# Substitutions at a nanobody interface with monogalactosyldiacylglycerol synthase

A surface that mixes charged side chains, small alanines and exposed backbone asks a binder to reconcile electrostatics, close packing and hydrogen bonding. The helices and adjoining loop at this site on bacterial monogalactosyldiacylglycerol synthase pose that problem for a nanobody. All structures and substitution effects described here are computed predictions rather than measurements.

Target sequence, possibly a single domain: MPKLYNATTGAELGEITDEQLEFLQDQLEEESAEDQDYYINQETLEYFAEQGADRALIDLLQAALAGRAEIDIRWD

Starting nanobody: EVQLVESGGGLVQPGRSLTLSCAASGFSVDLDTAGWYRQAPGKQRELVAAIYREYTLYADSVKGRFTISRDNAKNSIYLQMNSLRPEDTALYYCAASVLETYENYWGQGTQVTVSS

Numbering is sequential along each chain, not by an antibody scheme. Each variant is made from, and compared with, the parent sequence, meaning the best nanobody so far.

## The CDR loops

Relative to the parent sequence, the binder carrying tyrosine 55 to asparagine and leucine 99 to phenylalanine shows a large loss of predicted affinity. Binder Tyr55 originally rests against target Asp59 and Leu60, and binder Leu99 against target Gln42 and Gln62. The variant cannot be placed reliably, and neither substitution can be blamed alone.

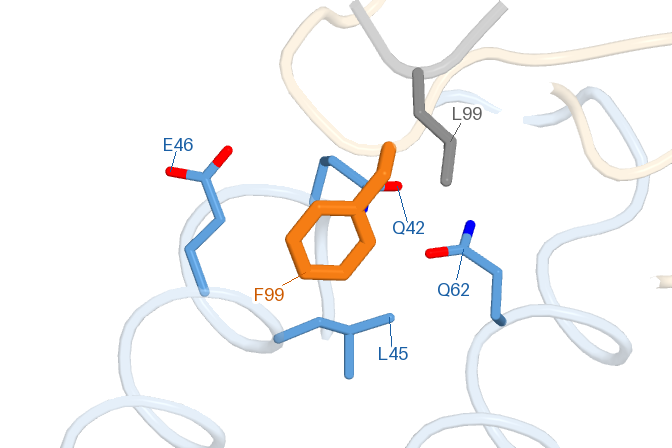
Leucine 99 (gray) to phenylalanine (orange), overlaid on the parent pose, with target Gln42, Leu45, Glu46 and Gln62 (blue). In every panel, a dashed line is a polar contact in that particular model; the discussion ignores those that don't recur across predictions.

The modelled interaction between the target and the aspartate 30 to glutamate variant suffers greatly. Binder Asp30 has no steady target contact and the charge is conserved, so the contacts leave this unexplained.

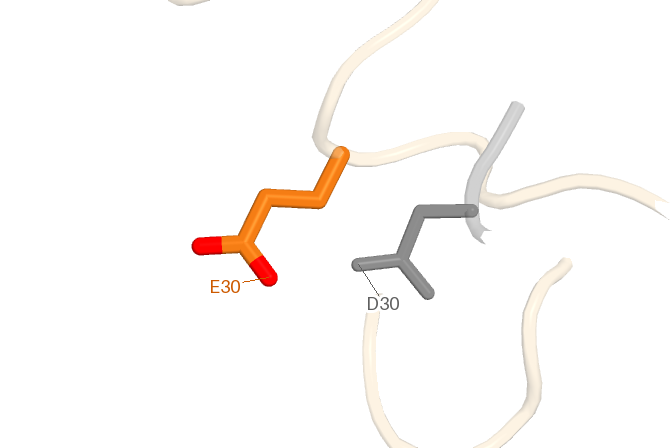
Aspartate 30 to glutamate, overlaid on the parent pose, with no target residue nearby.

The complex bearing arginine 53 to asparagine and asparagine 104 to threonine is predicted to be far looser. In the parent, binder Arg53 forms a salt bridge with target Asp59, and binder Asn104 meets target Gly67. Losing the charge pair may contribute, although the variant's placement is uncertain.

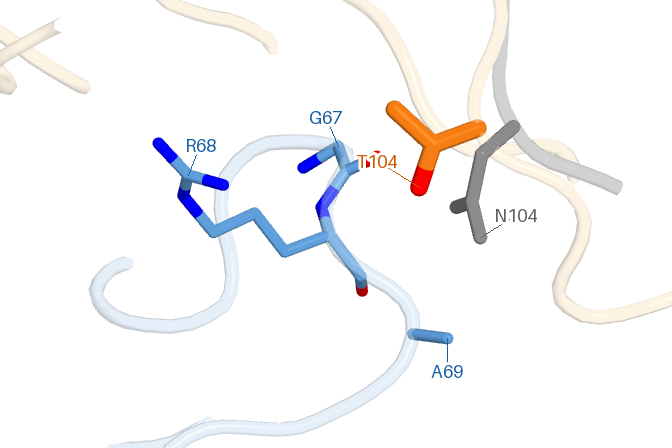
Asparagine 104 to threonine, overlaid beside target Gly67, Arg68 and Ala69.

Consider tyrosine 52 to glutamine with asparagine 104 to aspartate, which sharply worsens predicted binding. Binder Tyr52 covers target Asp59, Gln62 and Ala63. No dependable pose remains, perhaps because the ring is lost or because a charge arrives beside target Gly67.

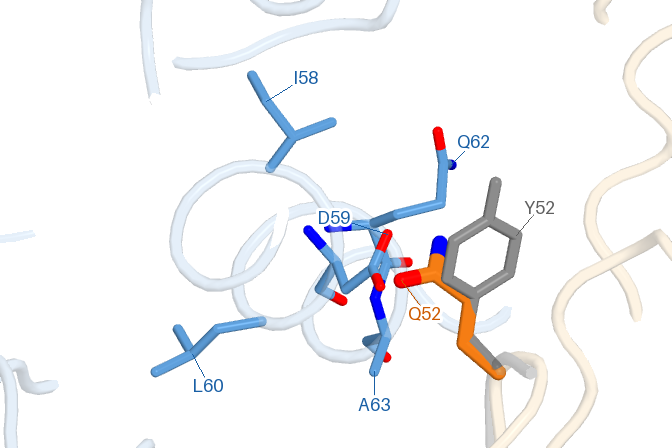
Tyrosine 52 to glutamine, overlaid beside target Asp59, Gln62 and Ala63.

## Around target Asp59

Compared with the parent sequence, the binder carrying arginine 53 to serine shows a steep fall in predicted affinity. Serine cannot keep the salt bridge to target Asp59, and the binding geometry becomes uncertain. That bridge apparently outweighs any repulsion between binder Arg53 and nearby target Arg55.

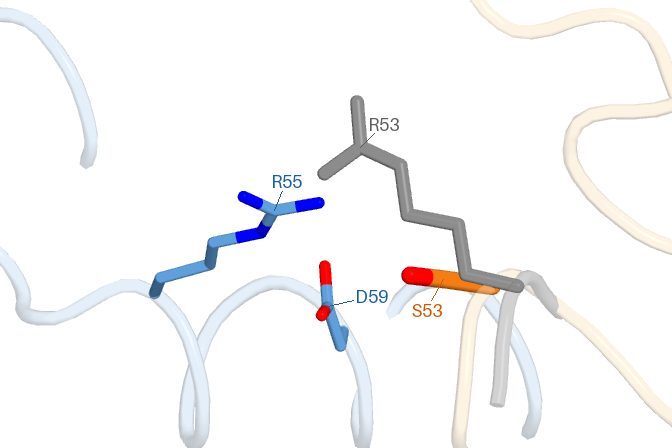
Arginine 53 to serine, overlaid beside target Arg55 and Asp59.

The computed interaction suffers badly with arginine 53 to phenylalanine and glutamate 54 to lysine. Binder Glu54 lies near the like-charged target Asp59, so reversing its charge could in principle help. No clear pose emerges, however, suggesting that the lysine cannot make up for the missing arginine.

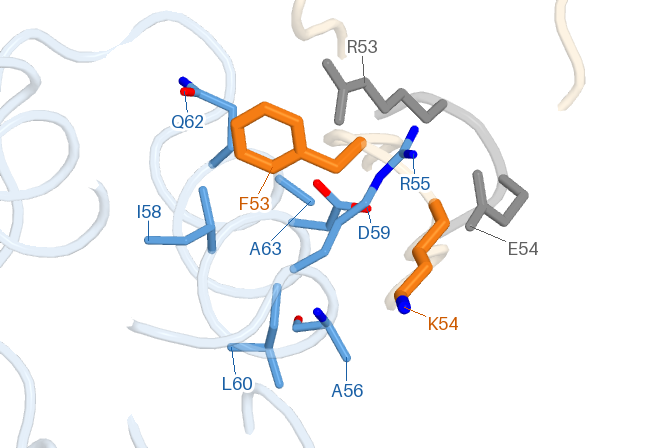
Arginine 53 to phenylalanine and glutamate 54 to lysine, overlaid beside target Arg55 and Asp59.

With tyrosine 52 to lysine and asparagine 104 to tryptophan, the complex is expected to be much looser. A flexible cation replaces the ring on the target helix, and a bulky indole replaces the amide by target Gly67. Either could explain why the binder finds no settled position.

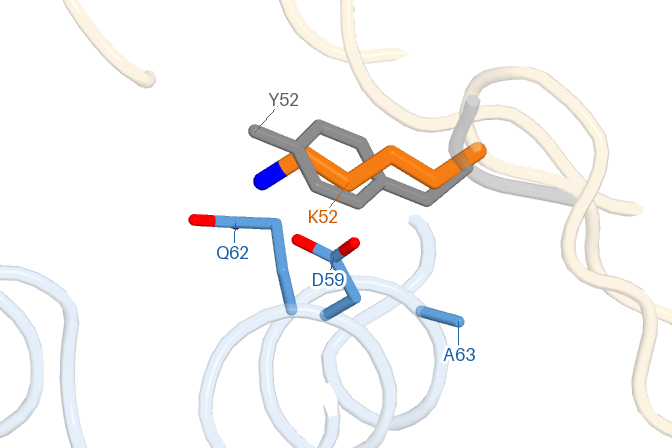
Tyrosine 52 to lysine, overlaid beside target Asp59, Gln62 and Ala63.

## CDR3 and target Gln42

Consider leucine 99 to lysine, which greatly weakens modelled binding. The leucine lies against target Gln42 and Gln62, whereas the lysine variant has no reliable placement. A compact nonpolar group probably fits there better than a charge that needs solvation.

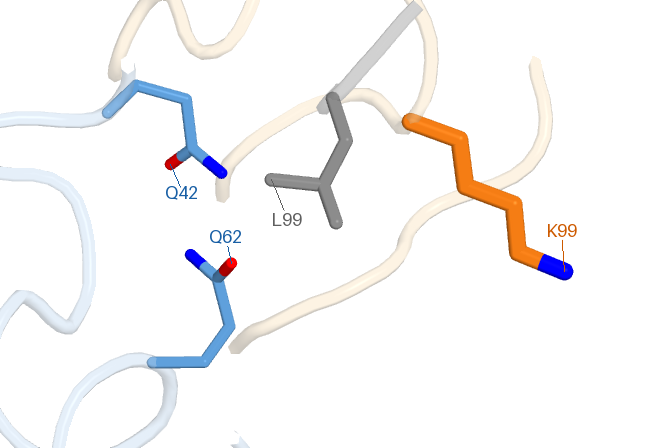
Leucine 99 to lysine, overlaid beside target Gln42 and Gln62.

Against the parent sequence, the binder carrying threonine 33 to alanine and tyrosine 102 to lysine loses predicted affinity. Binder Thr33 touches target Ala63 and Ala66, while binder Tyr102 lies on target Gln42, Glu43 and Glu46 and hydrogen-bonds to the last. The new contacts are uncertain, and the two effects cannot be separated.

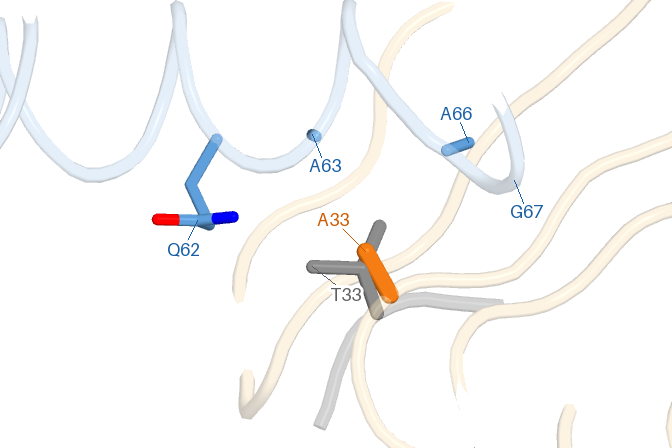
Threonine 33 to alanine, with target Gln62, Ala63, Ala66 and Gly67.

The predicted interaction between the target and the tyrosine 102 to arginine variant suffers severely. Although a cation seems suited to target Glu43 and Glu46, no credible pose results. The tyrosine's ring packing and hydrogen bond appear to matter more than complementary charge.

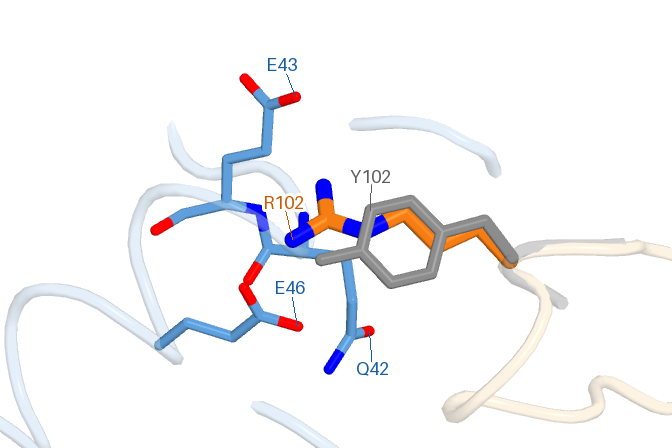
Tyrosine 102 to arginine, overlaid beside target Gln42, Glu43 and Glu46.

## The helical face around target Ala63

The complex bearing threonine 33 to histidine and tyrosine 52 to tryptophan is computed to be far looser. Both original residues contact target Ala63, and both replacements are larger. Crowding is plausible, but the variant's geometry is too uncertain to confirm it.

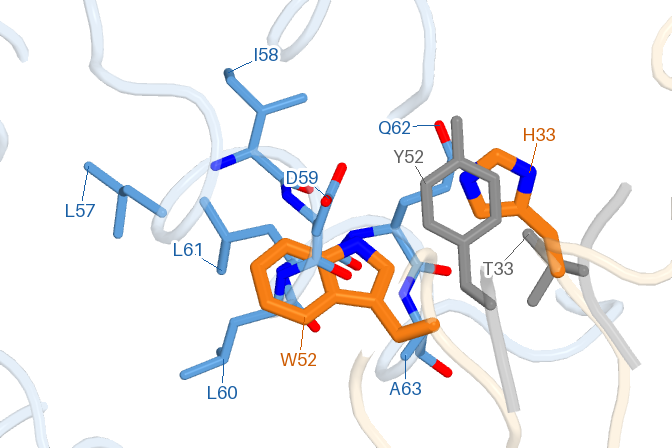
Tyrosine 52 to tryptophan and threonine 33 to histidine, overlaid beside target Asp59, Gln62 and Ala63.

Consider alanine 50 to leucine, which strongly impairs predicted binding. Binder Ala50 sits directly against target Ala63. The leucine variant lacks a well-defined pose, probably because this close approach leaves room for little more than a methyl group.

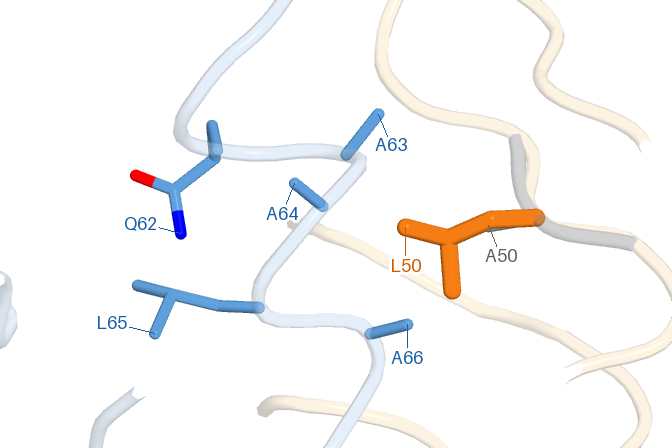
Alanine 50 to leucine, overlaid beside target Gln62 through Ala66.

In comparison to the parent sequence, the binder carrying tyrosine 52 to asparagine shows a large drop in computed affinity. Its placement becomes unreliable with this substitution alone, suggesting that a short amide cannot replace the ring spanning target Asp59, Gln62 and Ala63.

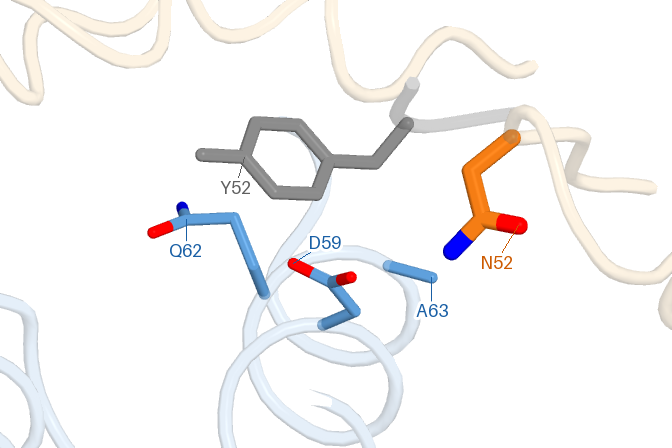
Tyrosine 52 to asparagine, with target Asp59, Gln62 and Ala63.

The modelled interaction suffers heavily with valine 98 to leucine and tyrosine 102 to lysine. Binder Val98 makes no persistent target contact, and the variant's contacts cannot be assigned. Loss of the tyrosine's hydrogen bond to target Glu46 would fit the arginine result at that position, although the leucine may contribute.

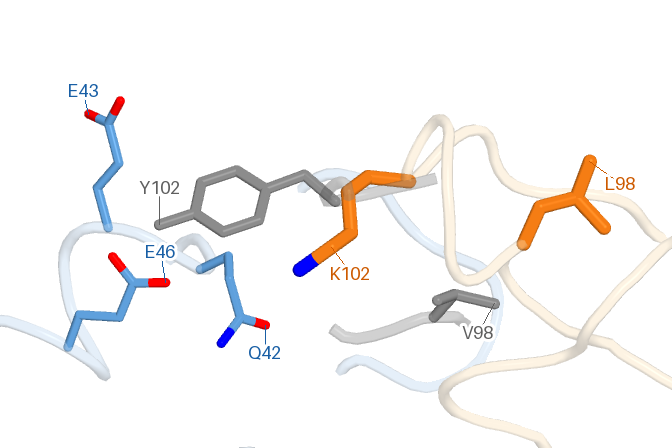
Tyrosine 102 to lysine and valine 98 to leucine, with target Gln42, Glu43 and Glu46.

The complex bearing tyrosine 55 to alanine is predicted to be tighter. Alanine keeps the contact with target Asp59 but gives up target Leu60, which binder Leu57 now reaches. Elsewhere, binder Tyr102 loses contact with target Glu43. Removing the ring may let CDR2 settle against the helix, and this variant becomes the parent sequence.

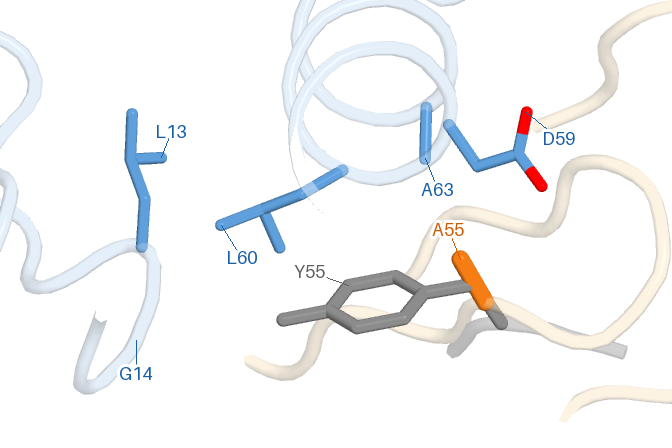
Tyrosine 55 to alanine, with target Leu13, Asp59, Leu60 and Ala63.

## The target loop at Ala66 and Gly67

Consider aspartate 32 to asparagine with serine 97 to threonine, which improves predicted binding. Binder position 32 has no steady target contact before or after, and binder Thr97 retains serine's hydrogen bond to the target Gly67 backbone. Binder Tyr37 stops packing against target Ala66. These contacts do not explain the gain, though removing a negative charge may suit an acidic target. Both substitutions are carried forward.

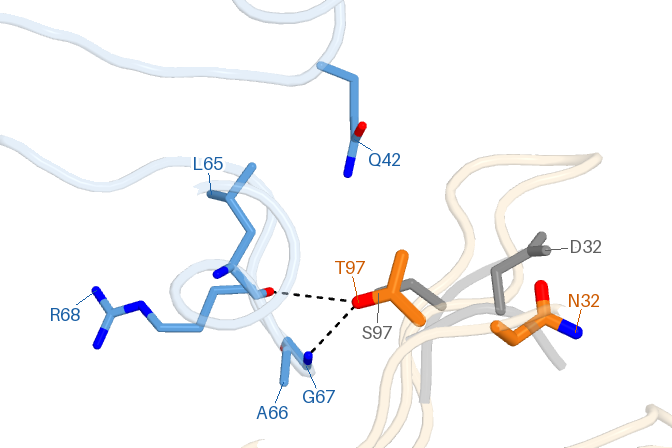
Serine 97 to threonine and aspartate 32 to asparagine, with target Gln42, Ala66, Gly67 and Arg68.

Relative to this parent sequence, the binder carrying glycine 35 to isoleucine shows a loss of predicted affinity. Glycine only grazes target Ala66, whereas the isoleucine and binder Leu47 both pack against it. However, binder Tyr37 and Asn104 lose their packing with target Arg68, and a hydrogen bond to the target Gly67 backbone passes from binder Trp106 to Asn104. The added bulk seems to disturb the fit along the loop, and glycine is retained.

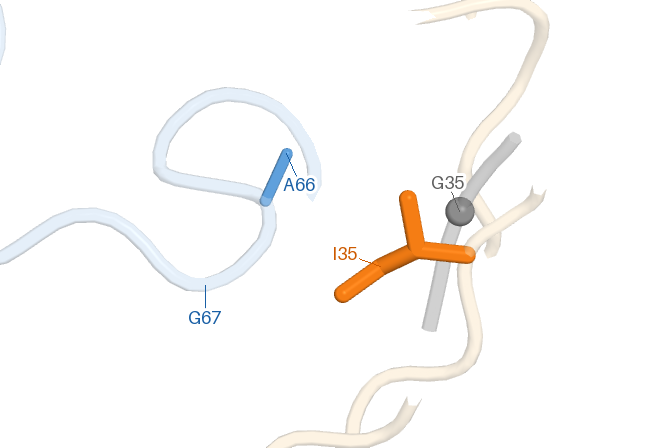
Glycine 35 to isoleucine, with target Ala66 and Gly67.

The computed interaction suffers greatly with isoleucine 51 to leucine and tyrosine 52 to arginine. Binder Ile51 only brushes target Ala63, and the variant has no trustworthy pose. Loss of the tyrosine's fit on the helix is the likelier cause, though it is not isolated here.

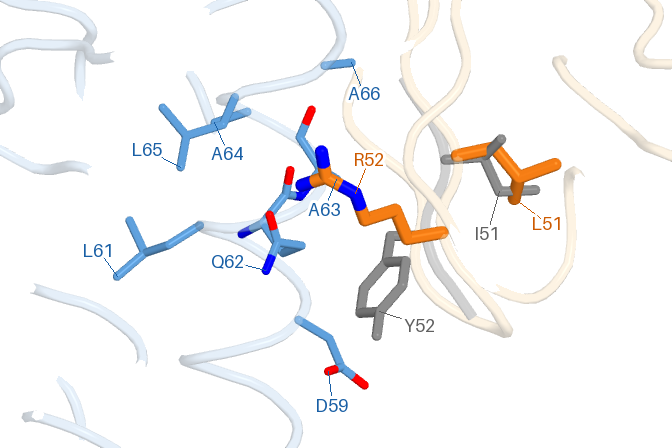
Tyrosine 52 to arginine and isoleucine 51 to leucine, overlaid beside target Asp59, Gln62 and Ala63.

The complex bearing threonine 33 to alanine and alanine 34 to methionine is expected to be tighter than with the parent sequence. Binder position 33 keeps its contact with target Ala66 and exchanges target Ala63 for Gln62, while binder position 34 scarcely reaches target Ala66 in either form. Methionine might act within the nanobody fold, but neither substitution can be credited alone. Both are kept, and the earlier loss with binder Ala33 may reflect the lysine that accompanied it.

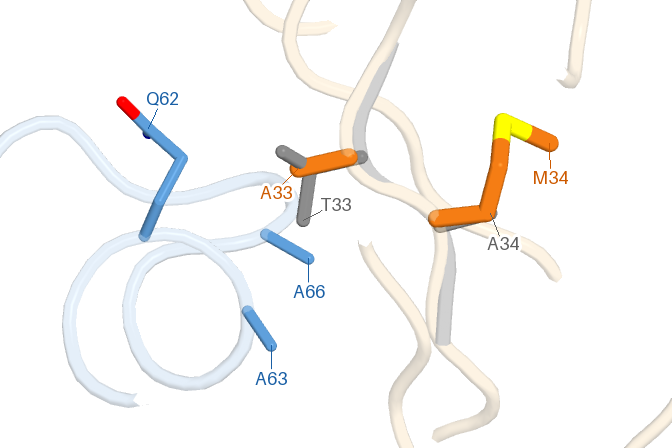
Threonine 33 to alanine and alanine 34 to methionine, with target Gln62, Ala63 and Ala66.

## The whole interface

The best design carries Asn32, Ala33, Met34, Ala55 and Thr97. Its interface is modelled with confidence, and its predicted binding is far better than that of the starting nanobody.

Final sequence: EVQLVESGGGLVQPGRSLTLSCAASGFSVDLNAMGWYRQAPGKQRELVAAIYREATLYADSVKGRFTISRDNAKNSIYLQMNSLRPEDTALYYCAATVLETYENYWGQGTQVTVSS

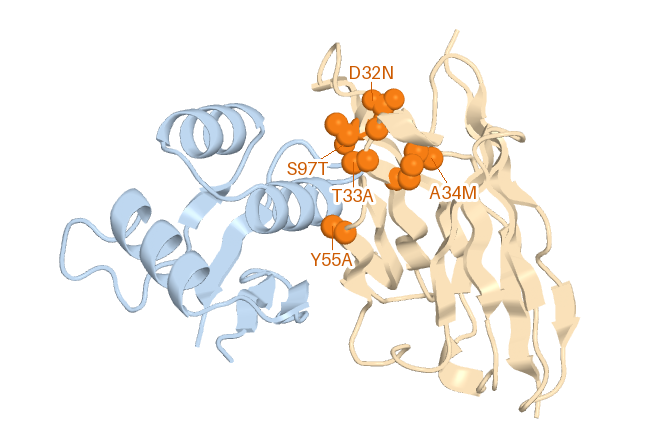
The final complex, with the target pale blue, the binder pale orange and side chains that differ from the start as orange spheres.

Against the target helices, the predictions favor a binder with tyrosine at 52 across target Asp59, Gln62 and Ala63, arginine at 53 paired with target Asp59, leucine at 99 on target Gln62, and tyrosine at 102 hydrogen-bonded to target Glu46. Small binder residues accompany them, with alanine favored at 50 and 55 and, alongside Met34, at 33. Binder Leu57 adds nonpolar packing on target Leu13, Leu60, Ala63 and Ala64.

Along the target loop, the favored design uses hydrogen-bonding side chains, with binder Tyr37, Thr97, Asn104 and Trp106 engaging the backbone of target Ala66 through Arg68. Binder Lys63 also pairs with target Glu12, although no variant tests that bridge.

The predictions argue against bulk at binder positions 35 and 50, replacement of binder Tyr52 or Arg53, and glutamate at binder position 30. They also disfavor exchanging the packing residues at binder positions 99 and 102 for cations, even though the target is acidic.